# Fitting a minibinder to a YCII-related protein

The starting design is a 94-residue minibinder whose strands lie across helices and loops of its target, a YCII-related domain-containing protein from Micrococcales.

Target: MPDYVAHLTVAAVPDDETRAGMADALGALRDDAPPGFTGPGVVVFDLRGEAPDQATAERVARAHAAEVLDGWPHEVEVEVLGG

Starting design: SIRITVTHTVYRIDENHDFIPVRLPVRIEILPSDDPNYVNLVVEVPSGRRFVFPVRIRGSRRPRRLGSRIGVFRDRDGDYYYLPLRIVVIRLPN

Predicted starting complex, target first:
């Protein structure tokens, strides 16, 4: 089952405490906030998973993000890794 | 450590990528974490695949499950499943 990376873009992240809490809840490998982030701003989180194909990866990454972010505006982009 | 087997709802992913709820037995083990604010909730699905969810136990009104990877697994028949975070419910000691 191939690996994928999901790039989860979250708008209007209000402060560093919220950013860190989001990263923990998502299980993010890394995020794109600069050191000393004070918000509000856009943060991109990198998530990792496995899925049989692109469509499945997109479906489960979106379900995961929706479960954690609970109505926060976000966008999901998935890249399936060639292995 | 705590080790139990419970039946939880997971989602079988069908050919249209829709989620079909299914109840499966999962084995749950609580292990210490390197971070004293957390424990590791280890969930083993019937295929033997293990998922580790850090759970914050200090400075929180309630424990929260956190994922390090999005939980997808394949069973012996080749079907794919999604393990959602919300369906894994553990009562931790106070």
């Amino acid at each position: 089952m191939p690996d994928y990376v999901a790039h989860l873009t979250v708008a209007a992240v209000p402060d560093d405490e919220t950013r860190a809490g989001m990263a923990d809840a998502l299980g993010a490998l890394r995020d794109d906030a600069p050191p000393g982030f004070t918000g509000p701003g856009v943060v991109v989180f990198d998530l990792r998973g496995e899925a049989p194909d692109q469509a499945t990866a997109e479906r489960v990454a979106r379900a995961h993000a929706a479960e954690v972010l609970d109505g926060w505006p976000h966008e999901v982009e998935v890249e399936v890794l060639g292995g | 450590s705590i080790r139990i087997t419970v039946t939880h709802t997971v989602y079988r992913i069908d050919e249209n990528h829709d989620f079909i709820p299914v109840r499966l037995p999962v084995r749950i083990e609580i292990l210490p974490s390197d971070d004293p604010n957390y424990v590791n909730l280890v969930v083993e699905v019937p295929s033997g695949r293990r998922f580790v969810f850090p759970v914050r136990i200090r400075g929180s009104r309630r424990p929260r499950r956190l994922g390090s990877r999005i939980g997808v697994f394949r069973d012996r028949d080749g079907d794919y499943y999604y393990l959602p975070l919300r369906i894994v419910v553990i009562r931790l000691p106070n």

Binder Phe19, Ile70, Val72 and Tyr82 gather around target Val60 in a hydrophobic cluster. Nearby, binder His17 rests against target Ala55 and Thr56, and binder Tyr80 covers target Met1 and Pro52. Binder Arg49 and Arg86 form salt bridges with target Glu50 and Glu67, respectively.

All structures and binding effects here are computed, with no experimental measurement behind them. Each candidate is built from and compared with the working design, the best one so far.

## The helical face and its surroundings

Q: Is p.Glu15Arg good or bad for binding?

A: Good, by a large predicted margin, and it enters the working design. This loop position has no lasting target contact with either charge, so direct contacts do not explain the gain. Elsewhere, binder Arg56 and Arg61 now reach target Asp24 and Glu17, and binder Ser68 forms a backbone hydrogen bond with target Ala25. Binder Ile13 leaves target Thr56, and binder Ile70 leaves target Leu47 and Arg48.

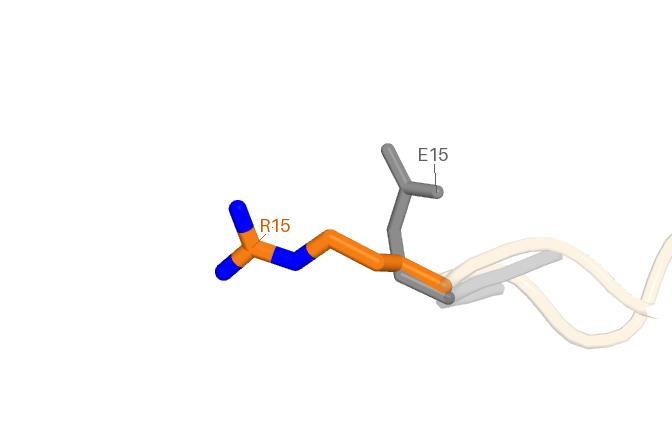
The p.Glu15Arg site, with the old side chain gray and the new one orange; target residues, blue in close-ups, are too distant to appear. These views use one predicted model apiece and draw its polar contacts as dashes; the discussion ignores those that don't recur across predictions.

Q: Is p.Tyr38Ala/p.Ile70Thr/p.Tyr82Glu an upgrade or a downgrade for binding?

A: A large predicted downgrade, leaving no reliable placement on the target. Binder Tyr38 has no persistent contact in the working design, but Ile70 lies against target Val60 and His64, and binder Tyr82 against target Val60 and Ala63. Polar replacements plausibly suit this patch poorly, though no single substitution can be blamed.

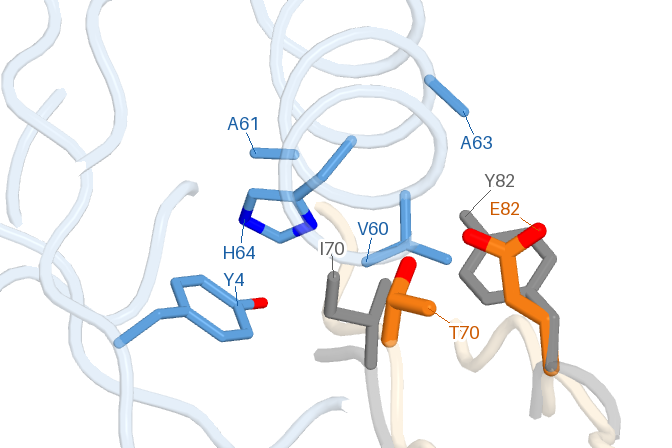
Substitutions p.Ile70Thr/p.Tyr82Glu overlaid on the earlier pose, near target Val60, Ala63 and His64.

Q: Would p.Arg69Leu/p.Phe73Ser/p.Tyr82Arg strengthen the binder's grip?

A: No, the predicted grip is far weaker, and the binder's position becomes uncertain. Leucine cannot reproduce binder Arg69's hydrogen bonds to the backbone of target Asp24 and Ala25, and arginine at 82 brings charge to the hydrophobic cluster. Either may matter more than losing binder Phe73, which only grazes target Met1.

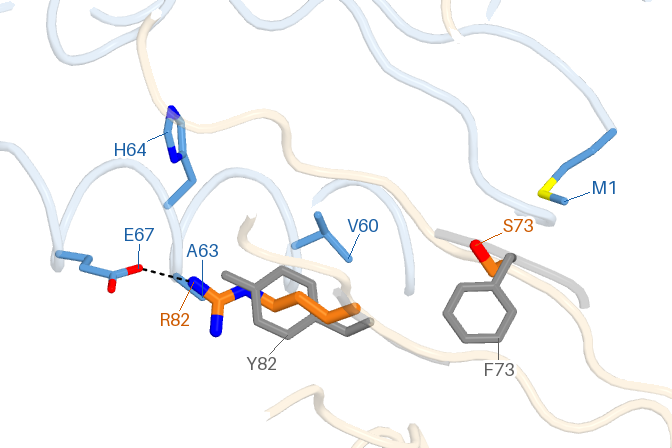
Substitutions p.Phe73Ser/p.Tyr82Arg with target Met1, Val60 and Ala63.

Q: With p.His17Glu, would the complex be more or less stable?

A: Far less stable in the prediction, with no dependable binding arrangement. Binder His17 contacts target Ala55 and Thr56, hydrogen-bonds to the latter, and bonds through its backbone to target Arg59. Glutamate removes the ring and brings negative charge near target Asp53, either of which could hurt.

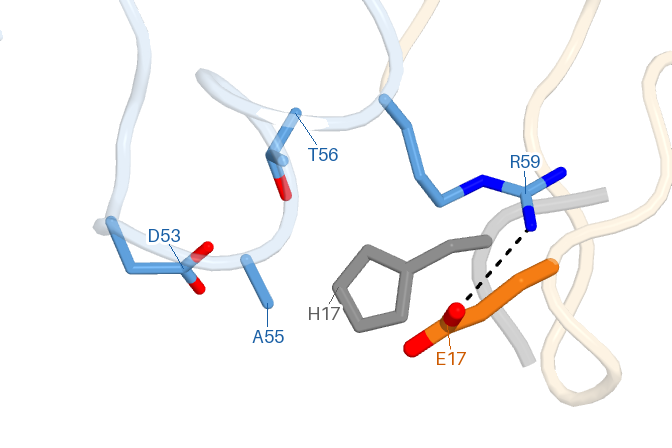
Substitution p.His17Glu beside target Asp53, Ala55, Thr56 and Arg59.

Q: Good or bad for binding: p.Phe19Trp/p.Ser68Trp/p.Arg69Val?

A: Bad: predicted binding falls sharply, and no clear fit emerges. Binder Phe19 normally nestles against target Arg59, Val60 and Ala63, while binder Ser68 and Arg69 hydrogen-bond to the target backbone around Ala25. Two tryptophans may crowd these sites, and valine lacks arginine's side-chain donors, but the effects cannot be separated.

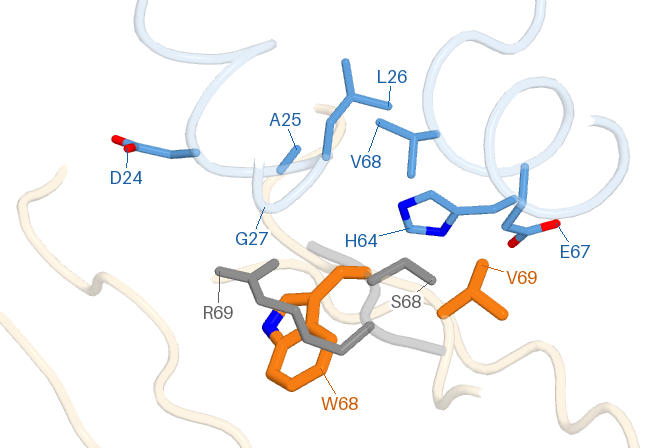
Substitutions p.Ser68Trp/p.Arg69Val near target Asp24, Ala25, Gly27 and His64.

Q: Does p.Tyr82Val upgrade or downgrade binding?

A: It is a large predicted downgrade. Valine keeps tyrosine's contact with target Val60 but misses Ala63, suggesting it is too short. Binder Phe19 also loses target Val60, binder His17 its hydrogen bond to target Thr56, and binder Arg61 its contact with target Glu17.

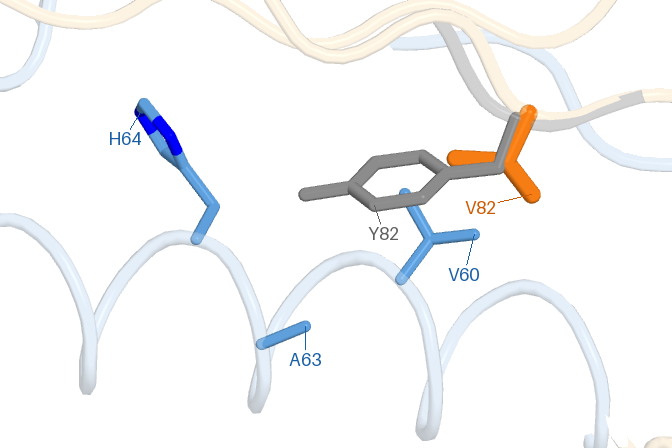
Substitution p.Tyr82Val facing target Val60, Ala63 and His64.

Q: Would p.Phe19Tyr tighten the hold on the target?

A: No, the modelled hold weakens greatly, and the binder cannot be placed with confidence. Tyrosine adds only a hydroxyl to the ring lying against target Arg59, Val60 and Ala63. That group may lack room or a hydrogen-bond partner.

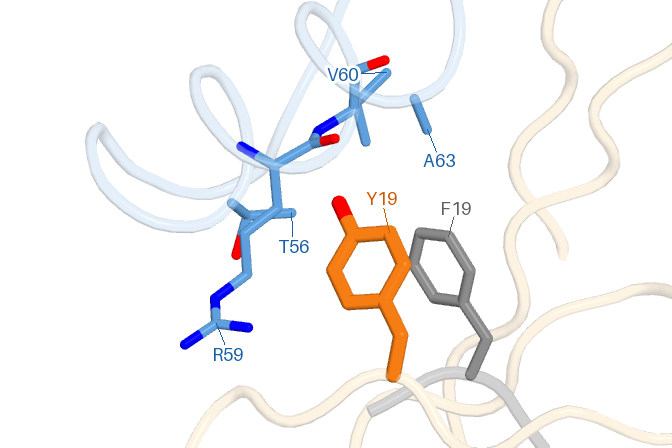
Substitution p.Phe19Tyr among target Thr56, Arg59, Val60 and Ala63.

Q: Would p.His17Glu/p.Arg56Tyr/p.Ile70Ser make the complex more or less stable?

A: Much less stable, as computed. Binder Glu17 retains only the backbone bond to target Arg59, binder Tyr56 still touches target Asp24, and binder Ser70 trades hydrophobic contact for a hydrogen bond to target His64. Binder Ile13 regains target Thr56, but binder Phe19 loses target Val60. Since p.His17Glu is harmful alone, it may account for much of the decline.

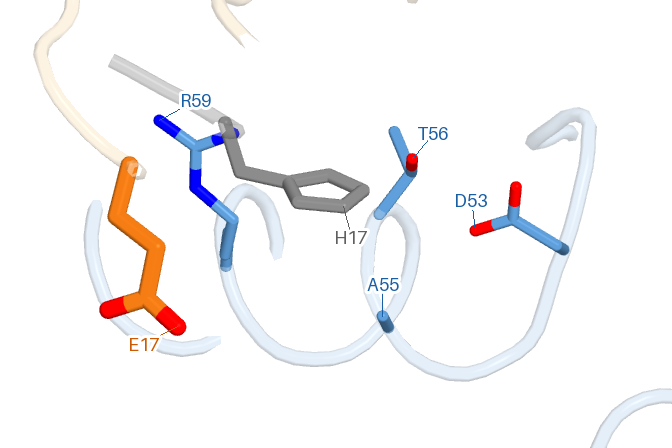
The p.His17Glu site in this candidate, with target Ala55, Thr56 and Arg59.

Q: Is p.Tyr82Leu good or bad for binding?

A: Bad, with a large predicted loss and no trustworthy docking. Leucine is hydrophobic, like the valine tried earlier, so hydrophobicity alone seems insufficient. Target Val60 and Ala63 may need the reach and flat face of tyrosine.

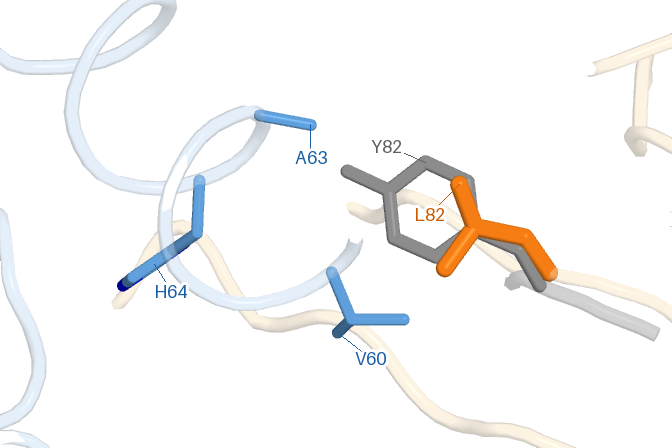
Substitution p.Tyr82Leu beside target Val60, Ala63 and His64.

Q: Upgrade or downgrade: p.His17Asn/p.Arg56Leu/p.Arg86Tyr?

A: A steep downgrade in predicted binding, with the placement unresolved. The binder gives up its histidine ring against target Ala55 and Thr56, an arginine beside target Asp24, and the salt bridge to target Glu67. Removing positive charges near acidic residues probably contributes, though none of these substitutions is isolated.

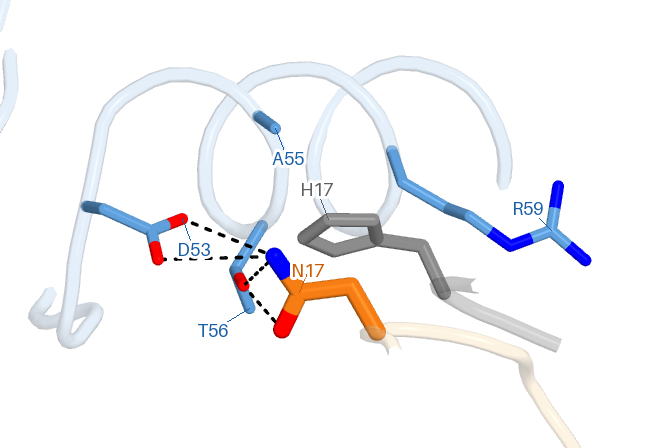
Substitution p.His17Asn near target Ala55, Thr56 and Arg59.

## The strand running past target Ala25 and His64

Q: Would p.Gly67Ala strengthen the grip?

A: Yes, predicted binding strengthens, and the working design keeps it. Glycine only brushes target Ala25, while alanine lightly touches Asp24 as well. Binder Arg56 gains a salt bridge to target Asp24, although binder His17 loses its hydrogen bond to target Thr56 and binder Arg61 leaves target Glu17. Alanine restricts backbone motion and may steady this strand.

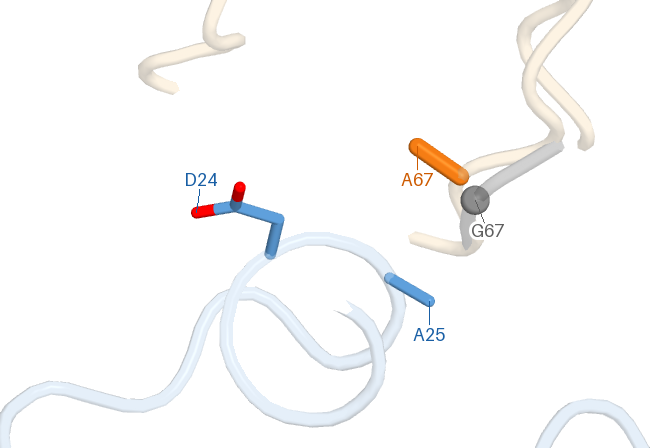
Substitution p.Gly67Ala next to target Asp24 and Ala25.

Q: If p.Thr9Ser/p.Val39Ala/p.Ile70Val goes in, is the complex more or less stable?

A: More stable by prediction, and all three carry forward. Binder positions 9 and 39 have no lasting target contact before or after, while Val70 keeps isoleucine's contacts with target Val60 and His64. Binder Asp18 gains a salt bridge to target Arg59, and binder Ile13 and Ala67 settle against target Thr56 and Ala25. Binder Arg69 and Tyr82 lose target Gly27 and Ala63, respectively. Smaller side chains may let the strands reseat, but the credit belongs to the set.

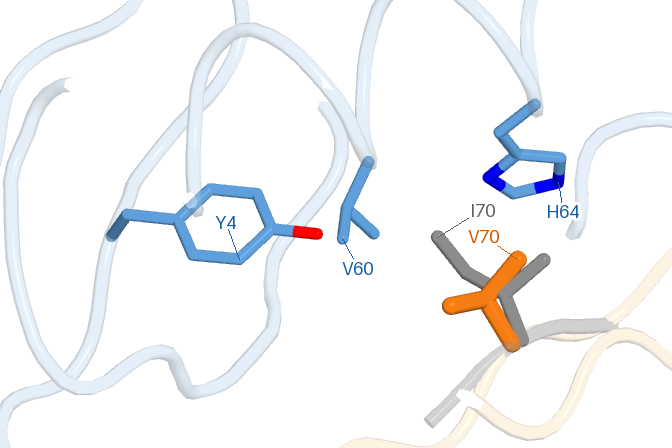
Substitution p.Ile70Val with target Tyr4, Val60 and His64.

## Around target Met1, Pro52 and Thr56

Q: Good or bad for binding: p.Tyr80Trp?

A: Bad: predicted binding is weaker. Tryptophan still covers target Met1 and Pro52, but binder Val72 shifts from target Met1 to Glu50. The larger ring may disturb its neighbor's fit.

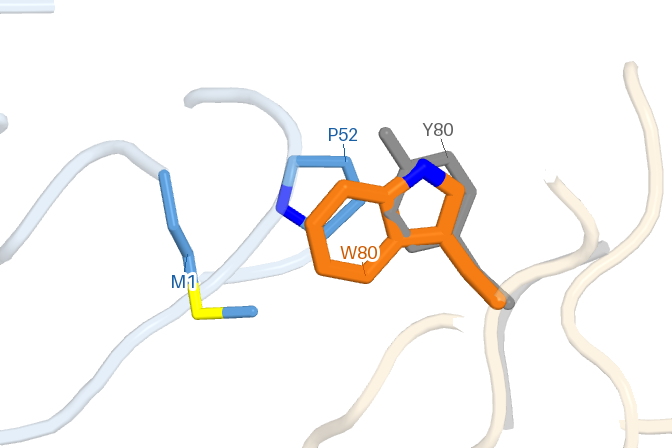
Substitution p.Tyr80Trp beside target Met1 and Pro52.

Q: In the present working design, is p.Phe19Tyr an upgrade or a downgrade?

A: Again a large predicted downgrade, without a convincing bound arrangement. Binder Phe19 here contacts target Arg59 and Val60. The same result in two backgrounds supports the inference that this site does not accommodate the hydroxyl.

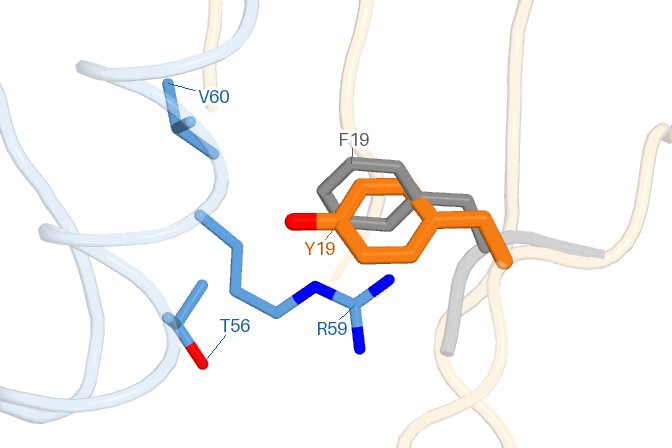
Substitution p.Phe19Tyr overlaid on the earlier pose, with target Thr56, Arg59 and Val60.

Q: Would p.Val72Phe give the binder a firmer hold?

A: No, the expected hold is far weaker, and the binding geometry is uncertain. Binder Val72 fits against target Met1 and Val60, where a phenyl ring is probably too bulky.

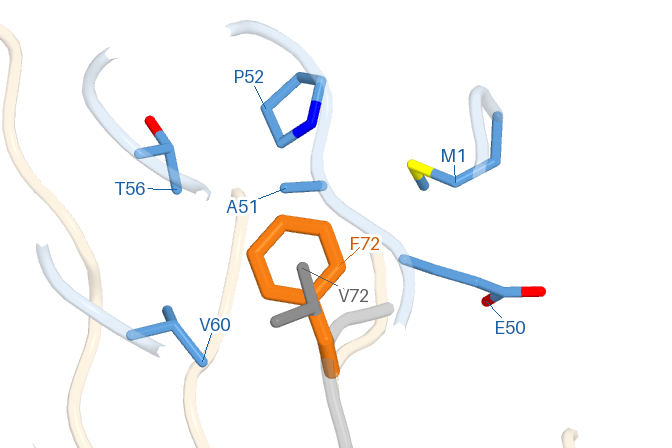
Substitution p.Val72Phe among target Met1, Glu50, Pro52 and Val60.

Q: Is the complex more or less stable with p.Tyr80Ile?

A: About equally stable, as modelled, so the working design retains tyrosine. Isoleucine keeps target Pro52 but loses Met1, while binder Ile13 and Phe19 lose target Thr56 and Val60, respectively. An aromatic ring appears dispensable here.

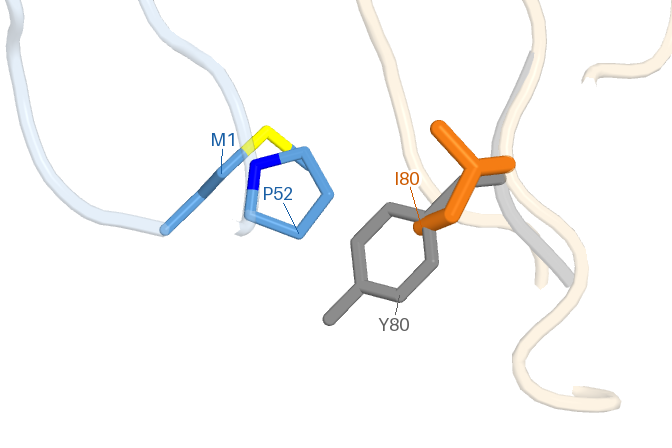
Substitution p.Tyr80Ile near target Met1 and Pro52.

Q: Is p.Ile13Thr good or bad for binding?

A: Bad, by a wide predicted margin. The smaller, more polar threonine loses target Thr56, and binder Phe19 loses target Val60. The previous candidate sheds both contacts without a clear penalty, so they do not fully explain this result.

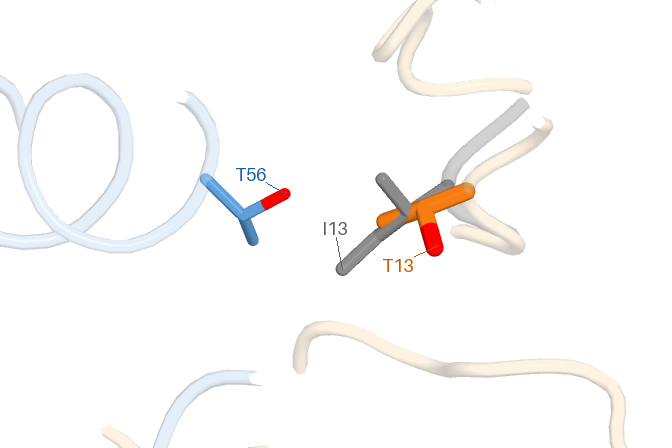
Substitution p.Ile13Thr with target Thr56.

## The whole interface

The best design carries p.Thr9Ser/p.Glu15Arg/p.Val39Ala/p.Gly67Ala/p.Ile70Val. It is predicted to bind far better than the start, with a confidently modelled interface.

Final design: SIRITVTHSVYRIDRNHDFIPVRLPVRIEILPSDDPNYANLVVEVPSGRRFVFPVRIRGSRRPRRLASRVGVFRDRDGDYYYLPLRIVVIRLPN

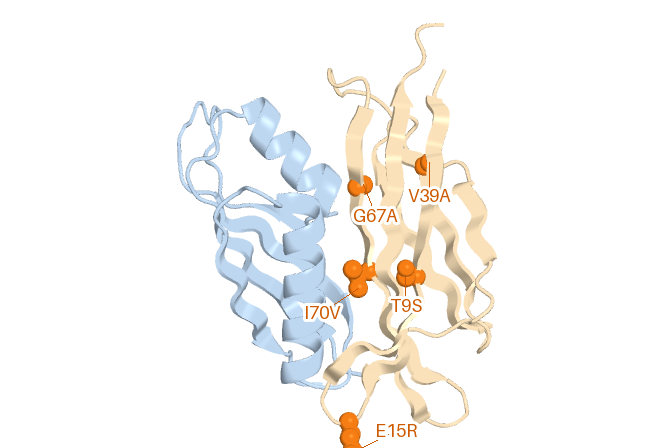
The final complex, with the target pale blue, the binder pale orange and side chains that differ from the start as orange spheres.

The predictions favor a closely fitted hydrophobic cluster around target Val60. On the binder, that means phenylalanine at 19, tyrosine at 82, valine or isoleucine at 70 and compact valine at 72, flanked by Ile13 and His17. Position 80 accepts tyrosine or isoleucine. Alanine is favored over glycine at 67, and arginine over glutamate at 15 despite its lack of direct contact.

Around this center, the favored design pairs binder Asp18, Arg49, Arg56 and Arg86 with target Arg59, Glu50, Asp24 and Glu67, respectively, while binder Ser68 and Arg69 hydrogen-bond to the target backbone around Ala25. The predictions argue against giving the binder a hydroxyl at 19, glutamate at 17, threonine at 13, valine or leucine at 82, or bulkier side chains at 72 and 80.